# Editing a minibinder against a Desulfovibrio pentapeptide repeat protein

How can a helical binder fit a surface where acidic and basic side chains lie beside leucine and tryptophan? That was the problem posed by this site, formed mostly by loops, on a pentapeptide repeat protein from Desulfovibrio. Charged groups need partners when they lose water, while nonpolar groups favor burial.

Target sequence: MVAWSIMIGNHFRRDSMSHQHSHPQSMAGKNFANASLAGKDFRGVELRGANFAGADLRGADLELADLAGANLVNAELTKANLSWANLAGAALNEADLSGADLREARLNGAILENALLDGANLTSASLRGADLSGASLRDACLEGAWLDGVTGLSDK

Starting binder: DRLEELREEVIELAKEVDEKEAAEKILEKLREFASEVVNPEVTEYIMELVKREVEDLMEEAGDAGDAERLADRAFKFFERALRRFGEEE

Co-folded model of the target and the binder:
Amino acid sequence: MVAWSIMIGNHFRRDSMSHQHSHPQSMAGKNFANASLAGKDFRGVELRGANFAGADLRGADLELADLAGANLVNAELTKANLSWANLAGAALNEADLSGADLREARLNGAILENALLDGANLTSASLRGADLSGASLRDACLEGAWLDGVTGLSDK
Amino acid sequence: DRLEELREEVIELAKEVDEKEAAEKILEKLREFASEVVNPEVTEYIMELVKREVEDLMEEAGDAGDAERLADRAFKFFERALRRFGEEE
Repeated sequence: MVAWSIMIGNHFRRDSMSHQHSHPQSMAGKNFANASLAGKDFRGVELRGANFAGADLRGADLELADLAGANLVNAELTKANLSWANLAGAALNEADLSGADLREARLNGAILENALLDGANLTSASLRGADLSGASLRDACLEGAWLDGVTGLSDK
Repeated sequence: DRLEELREEVIELAKEVDEKEAAEKILEKLREFASEVVNPEVTEYIMELVKREVEDLMEEAGDAGDAERLADRAFKFFERALRRFGEEE
């Protein structure tokens, strides 16, 4: 019976995050792989190194969240709010960030290889040292973005 | 008005020679402002976010940091957090 309790635990973690009223809860290193998290409220949450591989985060509110070094490979982040988020060193390979709000986000050294950023708002984001090889940026806004050392952008 | 005055104070504190001393004074000033606008629980929530952002910005800048630019970024981050979490008050 222990195995069923473990399988249910993912729902448990999703719910507890939406009702935080005190100090920012740390979810650093937590495993959310393949989780159903569309529309969830992660505002200001510490998620350093968390595993969101393949997770459904469509429309999630990650404003001001700390996702440094997080694994977001293959994550679905369409129309997510990532404004002011820290994504430094995050793995976003093949992630779908279409229409995401990344205004003022820090993506320093992030790996965005083959990511979809169509229509994303990257206004004033920092992409210093990011790898955009193979990424799609159709209709993305890069006004004011910091692009020093970016790989893969010149083909765009 | 009050936010612009705070911004000017934060920028002035960034001119301290010791980066750690400047950061501590900036965080103290921001906390003081927040405590006058939102309740203590929300104040601490915002200041935990701001402290992490300031620490990361200082680490990212290293020796080449522009203290005034870093202070301005910290203030804008604080203002955004205050607006986002202060609205629930």

The binder initially met the target through its third and fourth helices. All structures and binding effects here were computed from modelled interfaces, and none was measured.

## R73D

With R73D, the binder's predicted hold on the target loosened greatly. Arg73, in binder helix 4, had rested against target Trp84 and engaged target Glu104 through a salt bridge and a backbone hydrogen bond. The variant could not be placed reliably, but a short, negative aspartate would plausibly lose the packing and repel Glu104. The starting design remained the running best.

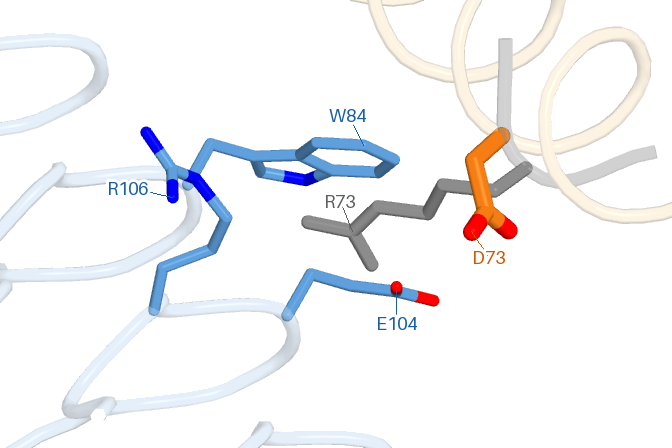
R73D near target Trp84, Glu104 and Arg106, with the old side chain gray, the new one orange and target residues blue. In every panel, a dashed line is a polar contact in that particular model; only those that persist from model to model count as bonds in the text.

## R52L

The R52L variant was predicted to be a worse binder than the running best. Arg52, in binder helix 3, had lain against target Glu46 and paired with target Asp66. Leucine cannot form that salt bridge, a likely cost, although the new binding geometry was uncertain. The edit was dropped.

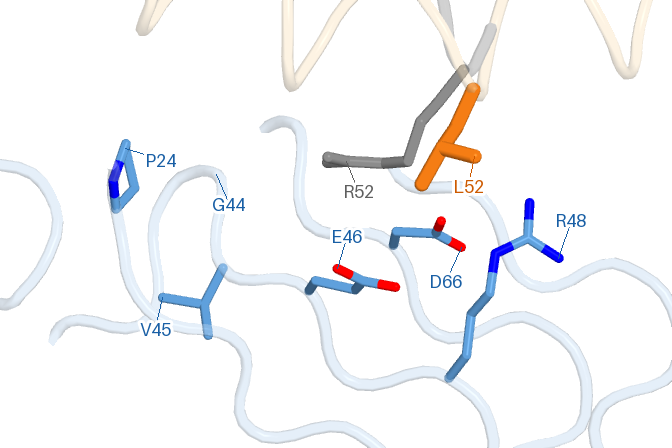
R52L near target Glu46, Arg48 and Asp66.

## E41K, R52Y and R73Q

Consider E41K, R52Y and R73Q together: predicted affinity was sharply lowered. Binder Glu41 had made no lasting contact, whereas both arginines had formed salt bridges. Their loss offered the likelier explanation, but the edits were not separated and no dependable pose emerged. None was kept.

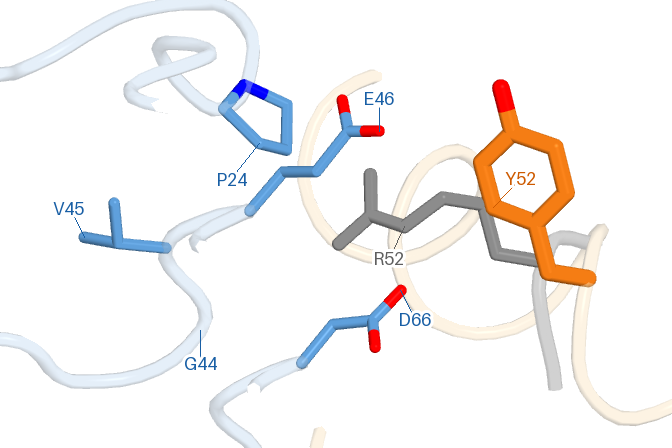
R52Y laid onto the earlier pose, near target Glu46 and Asp66.

## L57F and F77L

Introducing L57F and F77L lowered predicted affinity. Binder Leu57 had leaned on target Arg106, while Phe77, in binder helix 4, had covered target Leu64 and Trp84. Both edits preserved hydrophobicity, suggesting that shape mattered, though the new contacts could not be established. Both were discarded.

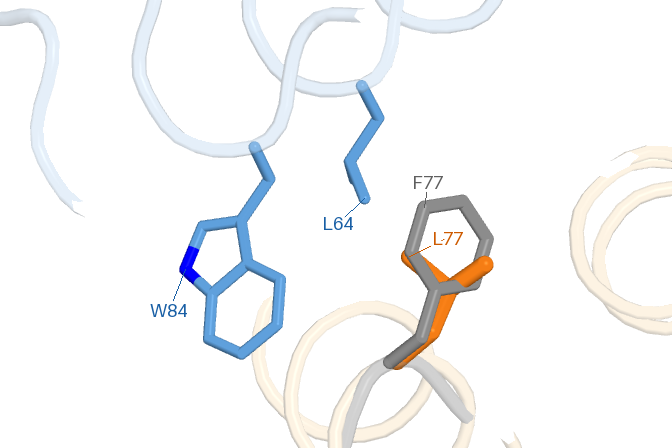
F77L laid onto the earlier pose, beside target Leu64 and Trp84.

## A23G, R73Y and R84V

With A23G, R73Y and R84V, the modelled association seemed to improve. Binder Tyr73 kept arginine's contact with target Trp84 and its hydrogen bond to the Glu104 backbone, but traded the salt bridge for packing against target Glu104 and Arg106. Binder Val84 gave up salt bridges to target Asp61 and Glu63 while staying against Arg43 and Leu64.

Each of these replacements removed a positive charge near a target arginine, which may have helped. Binder position 23 made no steady contact before or after. The pose also shifted, bringing binder Leu70 against target Trp146. No edit could be credited alone, and all three entered the new running best.

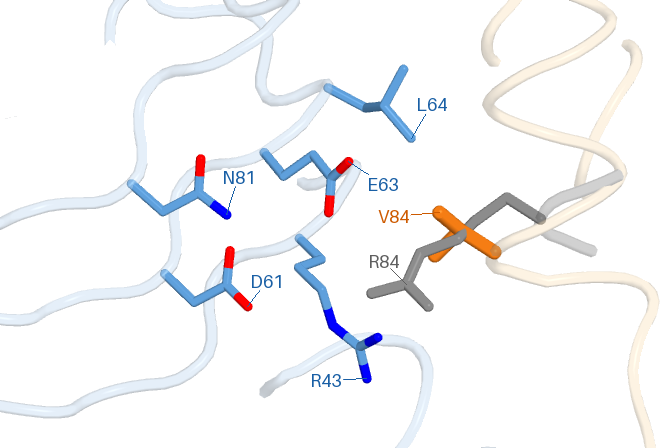
R84V near target Arg43, Asp61, Glu63 and Leu64.

## F77V and E89N

Given F77V and E89N, predicted binding dropped steeply. The binder's terminal Glu89 had no regular partner, so suspicion fell on valine, probably too small to replace the ring against target Leu64 and Trp84. No reliable pose was available to check this, and neither edit was retained.

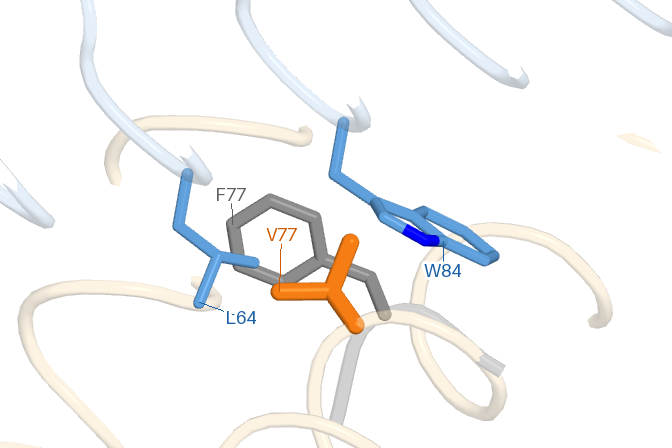
F77V laid onto the earlier pose, beside target Leu64 and Trp84.

## L57Y and E88W

With L57Y and E88W, the predicted hold loosened considerably. In a shifted pose, binder Tyr57 met target Trp146, whereas leucine had met Arg106. Binder Trp88 found no steady partner, where glutamate had grazed target Met1. Binder Glu60 gained packing against target Asn108, but binder Tyr73 lost target Glu104 and binder Leu70 lost Trp146. These indirect losses may explain the result. The pair was dropped.

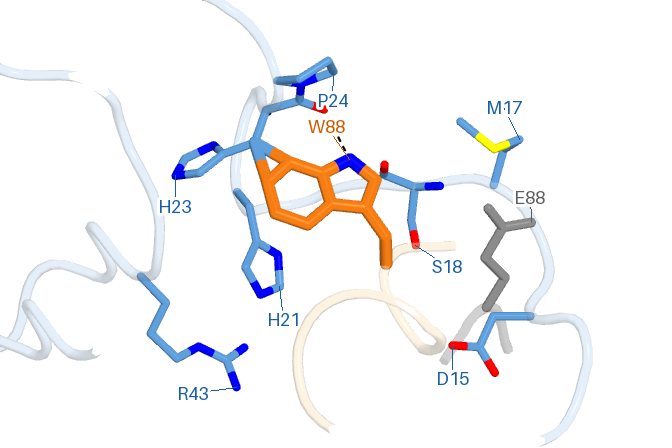
E88W with the old binder laid onto the new pose, near target Met17, His21 and Arg43.

## E44M, E53Y and A81F

The variant with E44M, E53Y and A81F was predicted to bind far worse than the running best. On the binder, Glu44 had lacked a steady contact, Glu53 had paired with target Arg106, and Ala81 had brushed target Leu64. A lost salt bridge or crowding by phenylalanine could have been responsible, but the pose was unresolved. All three were set aside.

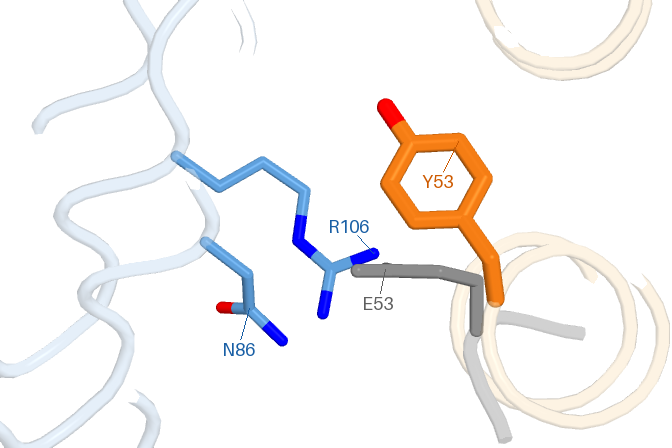
E53Y near target Asn86 and Arg106.

## L57F, Y73Q and R80H

Consider L57F, Y73Q and R80H: relative to the running best, computed affinity was lowered. Binder Phe57 only skimmed target Arg106, and binder Gln73 lost the tyrosine's contacts. Binder His80 kept its packing but replaced a salt bridge to target Glu63 with a hydrogen bond.

As the pose moved, binder Asp56 lost its pairing with Arg106, and binder Arg69 and Leu70 left target Trp146. Gains such as a salt bridge from binder Lys76 to target Glu104 apparently did not compensate, and the running best stood.

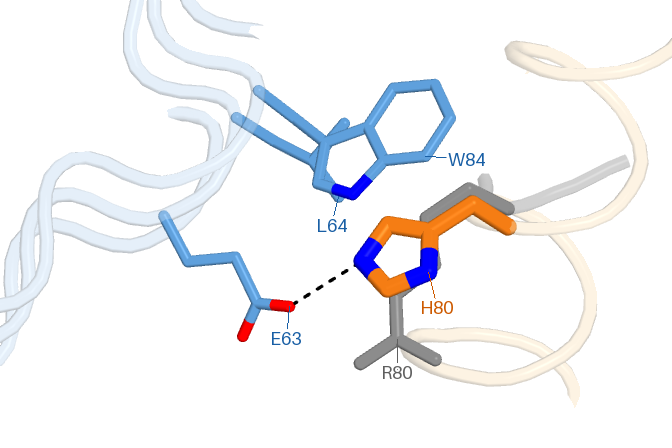
R80H near target Glu63, Leu64 and Trp84.

## F77L

Introducing F77L alone greatly lowered predicted affinity. This isolated an edit previously paired with L57F. Although the variant had no trustworthy pose, the result suggested that target Leu64 and Trp84 suited a flat aromatic face better than a branched side chain. Binder Phe77 stayed.

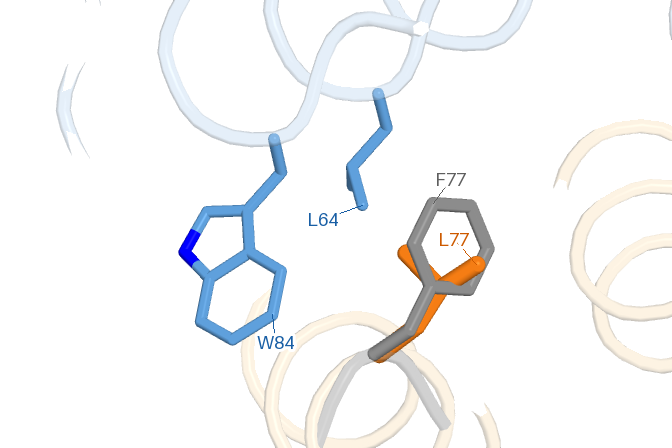
F77L superimposed on the earlier pose, with target Leu64 and Trp84.

## Y45T

With Y45T, the modelled association seemed to improve. Tyr45, in binder helix 3, had contacted target His23 and Pro24, while threonine kept only Pro24. The pose shifted, and binder Leu70 left target Trp146. These contacts did not explain the gain, though a smaller side chain may have let the helix settle differently. This variant became the running best.

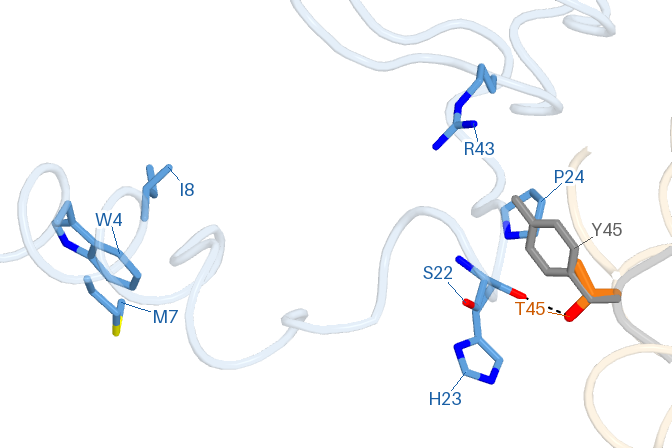
Y45T near target Trp4, His23 and Pro24.

## R52H and D66M

Given R52H and D66M, predicted binding dropped sharply. In the running best, binder Arg52 had formed salt bridges with target Glu46 and Asp66, but histidine scarcely reached Glu46. The binder's own Asp66, in a loop, had paired with target Arg128, which methionine only grazed. Losing these charge pairs probably caused the decline, and both edits were rejected.

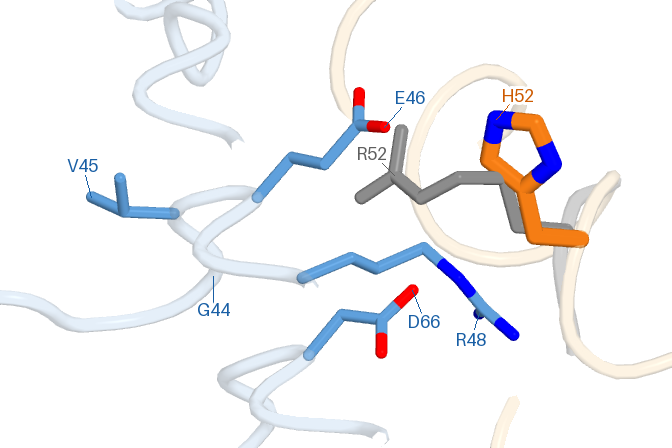
R52H near target Glu46, Arg48 and Asp66.

## R80H

With R80H alone, the predicted hold loosened greatly. His80, in binder helix 4, still lay against target Leu64 and Trp84, but a hydrogen bond and packing replaced the salt bridge to target Glu63. Binder Asp66 also lost target Arg128, and binder Val84 lost target Arg43. Shorter and mostly neutral, histidine seemed unable to supply arginine's reach and charge, so binder Arg80 remained.

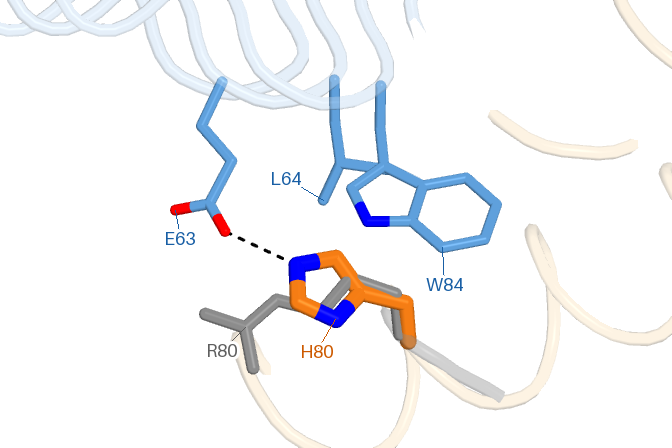
R80H beside target Glu63, Leu64 and Trp84.

## K76F, F77L and F85Y

The variant with K76F, F77L and F85Y was computed to be a much worse binder than the running best. Binder Lys76 and Phe77 had shared target Trp84, and binder Phe85 had rested on target Arg43. The new arrangement was uncertain. F77L had been costly alone and could account for the result, leaving its companions' effects unknown. None was carried forward.

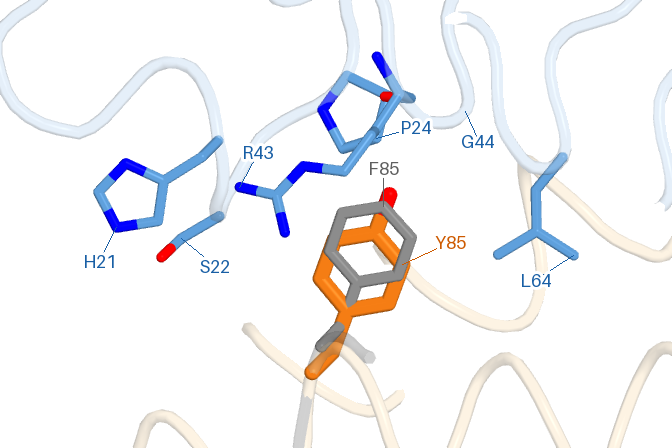
F85Y laid onto the earlier pose, near target Arg43, Gly44 and Leu64.

## F77W

Consider F77W: predicted affinity fell far below that of the running best. Like phenylalanine, binder Trp77 contacted target Leu64 and Trp84, and it added a hydrogen bond to the latter's backbone. However, the pose shifted, putting binder Arg69 near the similarly charged target Arg128. The larger ring may have disturbed the overall fit by more than a hydrogen bond could repay. Phenylalanine was retained.

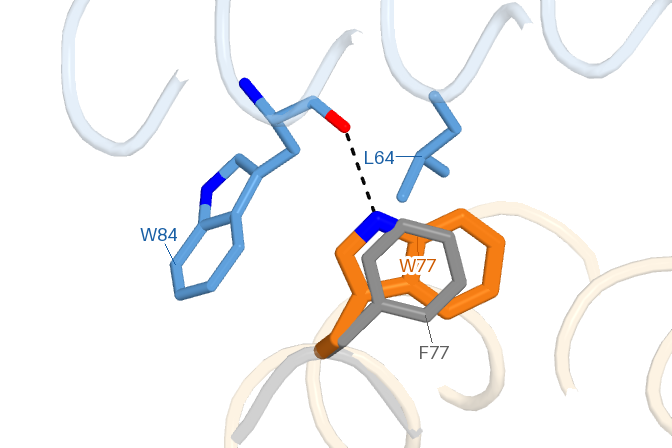
F77W with the old binder laid onto the new pose, beside target Leu64 and Trp84.

## R31G and S35E

Introducing R31G and S35E raised predicted affinity. Neither position, both in binder helix 2, had made steady contact, and afterward each lightly touched target Trp4. The pose shifted, and binder Glu60 gained a salt bridge with target Arg128. The benefit may therefore have been indirect, and it could not be assigned to either edit. Both were kept.

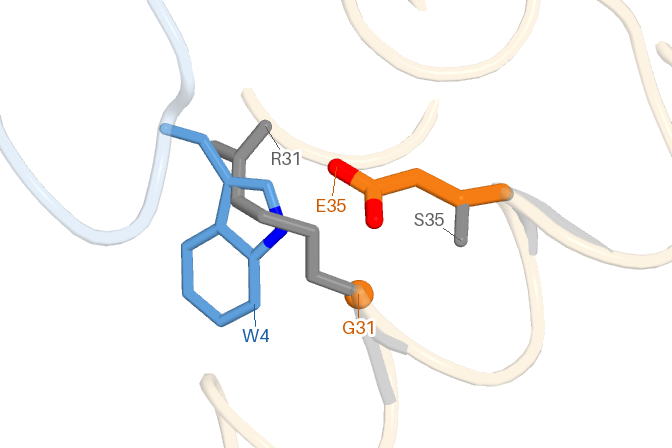
R31G and S35E with the old binder laid onto the new pose, near target Trp4.

## A23G, R31G, S35E, Y45T, R73Y and R84V combined

The best design overall carried these six edits. It was predicted to bind far better than the start, with a confidently modelled interface.

Final binder: DRLEELREEVIELAKEVDEKEAGEKILEKLGEFAEEVVNPEVTETIMELVKREVEDLMEEAGDAGDAERLADYAFKFFERALRVFGEEE

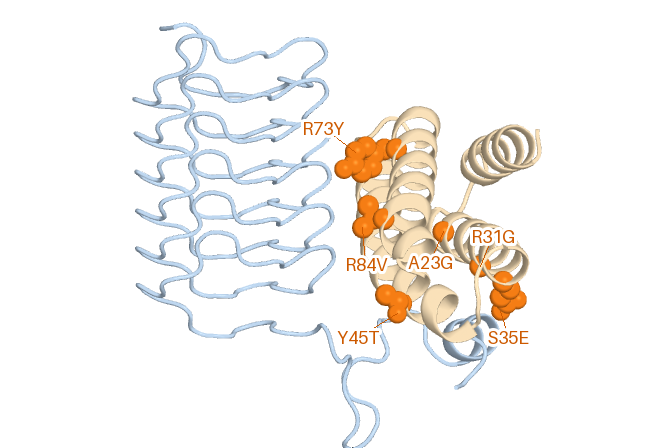
The final complex, with the target pale blue, the binder pale orange and side chains that differ from the start as orange spheres.

## What this target wants from a binder

On binder helix 4, the predictions favored Phe77 against target Leu64 and Trp84, with binder Arg80 sharing that patch while pairing with target Glu63. Binder Tyr73 and Val84, adopted together, offered uncharged packing beside target arginines.

On binder helix 3, the favored design matched charge to charge. Binder Arg52 faced target Glu46 and Asp66, while binder Glu53, Asp56 and Glu60 engaged the basic patch of target Arg48, Arg106 and Arg128. Binder Leu57 added packing against Arg106, and threonine was preferred to tyrosine at binder position 45.

The predictions argued against shrinking or enlarging binder Phe77, placing aspartate at position 73, and replacing Arg52 or Arg80 with side chains that lose their salt bridges. Aromatic residues at binder positions 53, 57 and 81 also fared poorly, although they were tried only alongside other edits.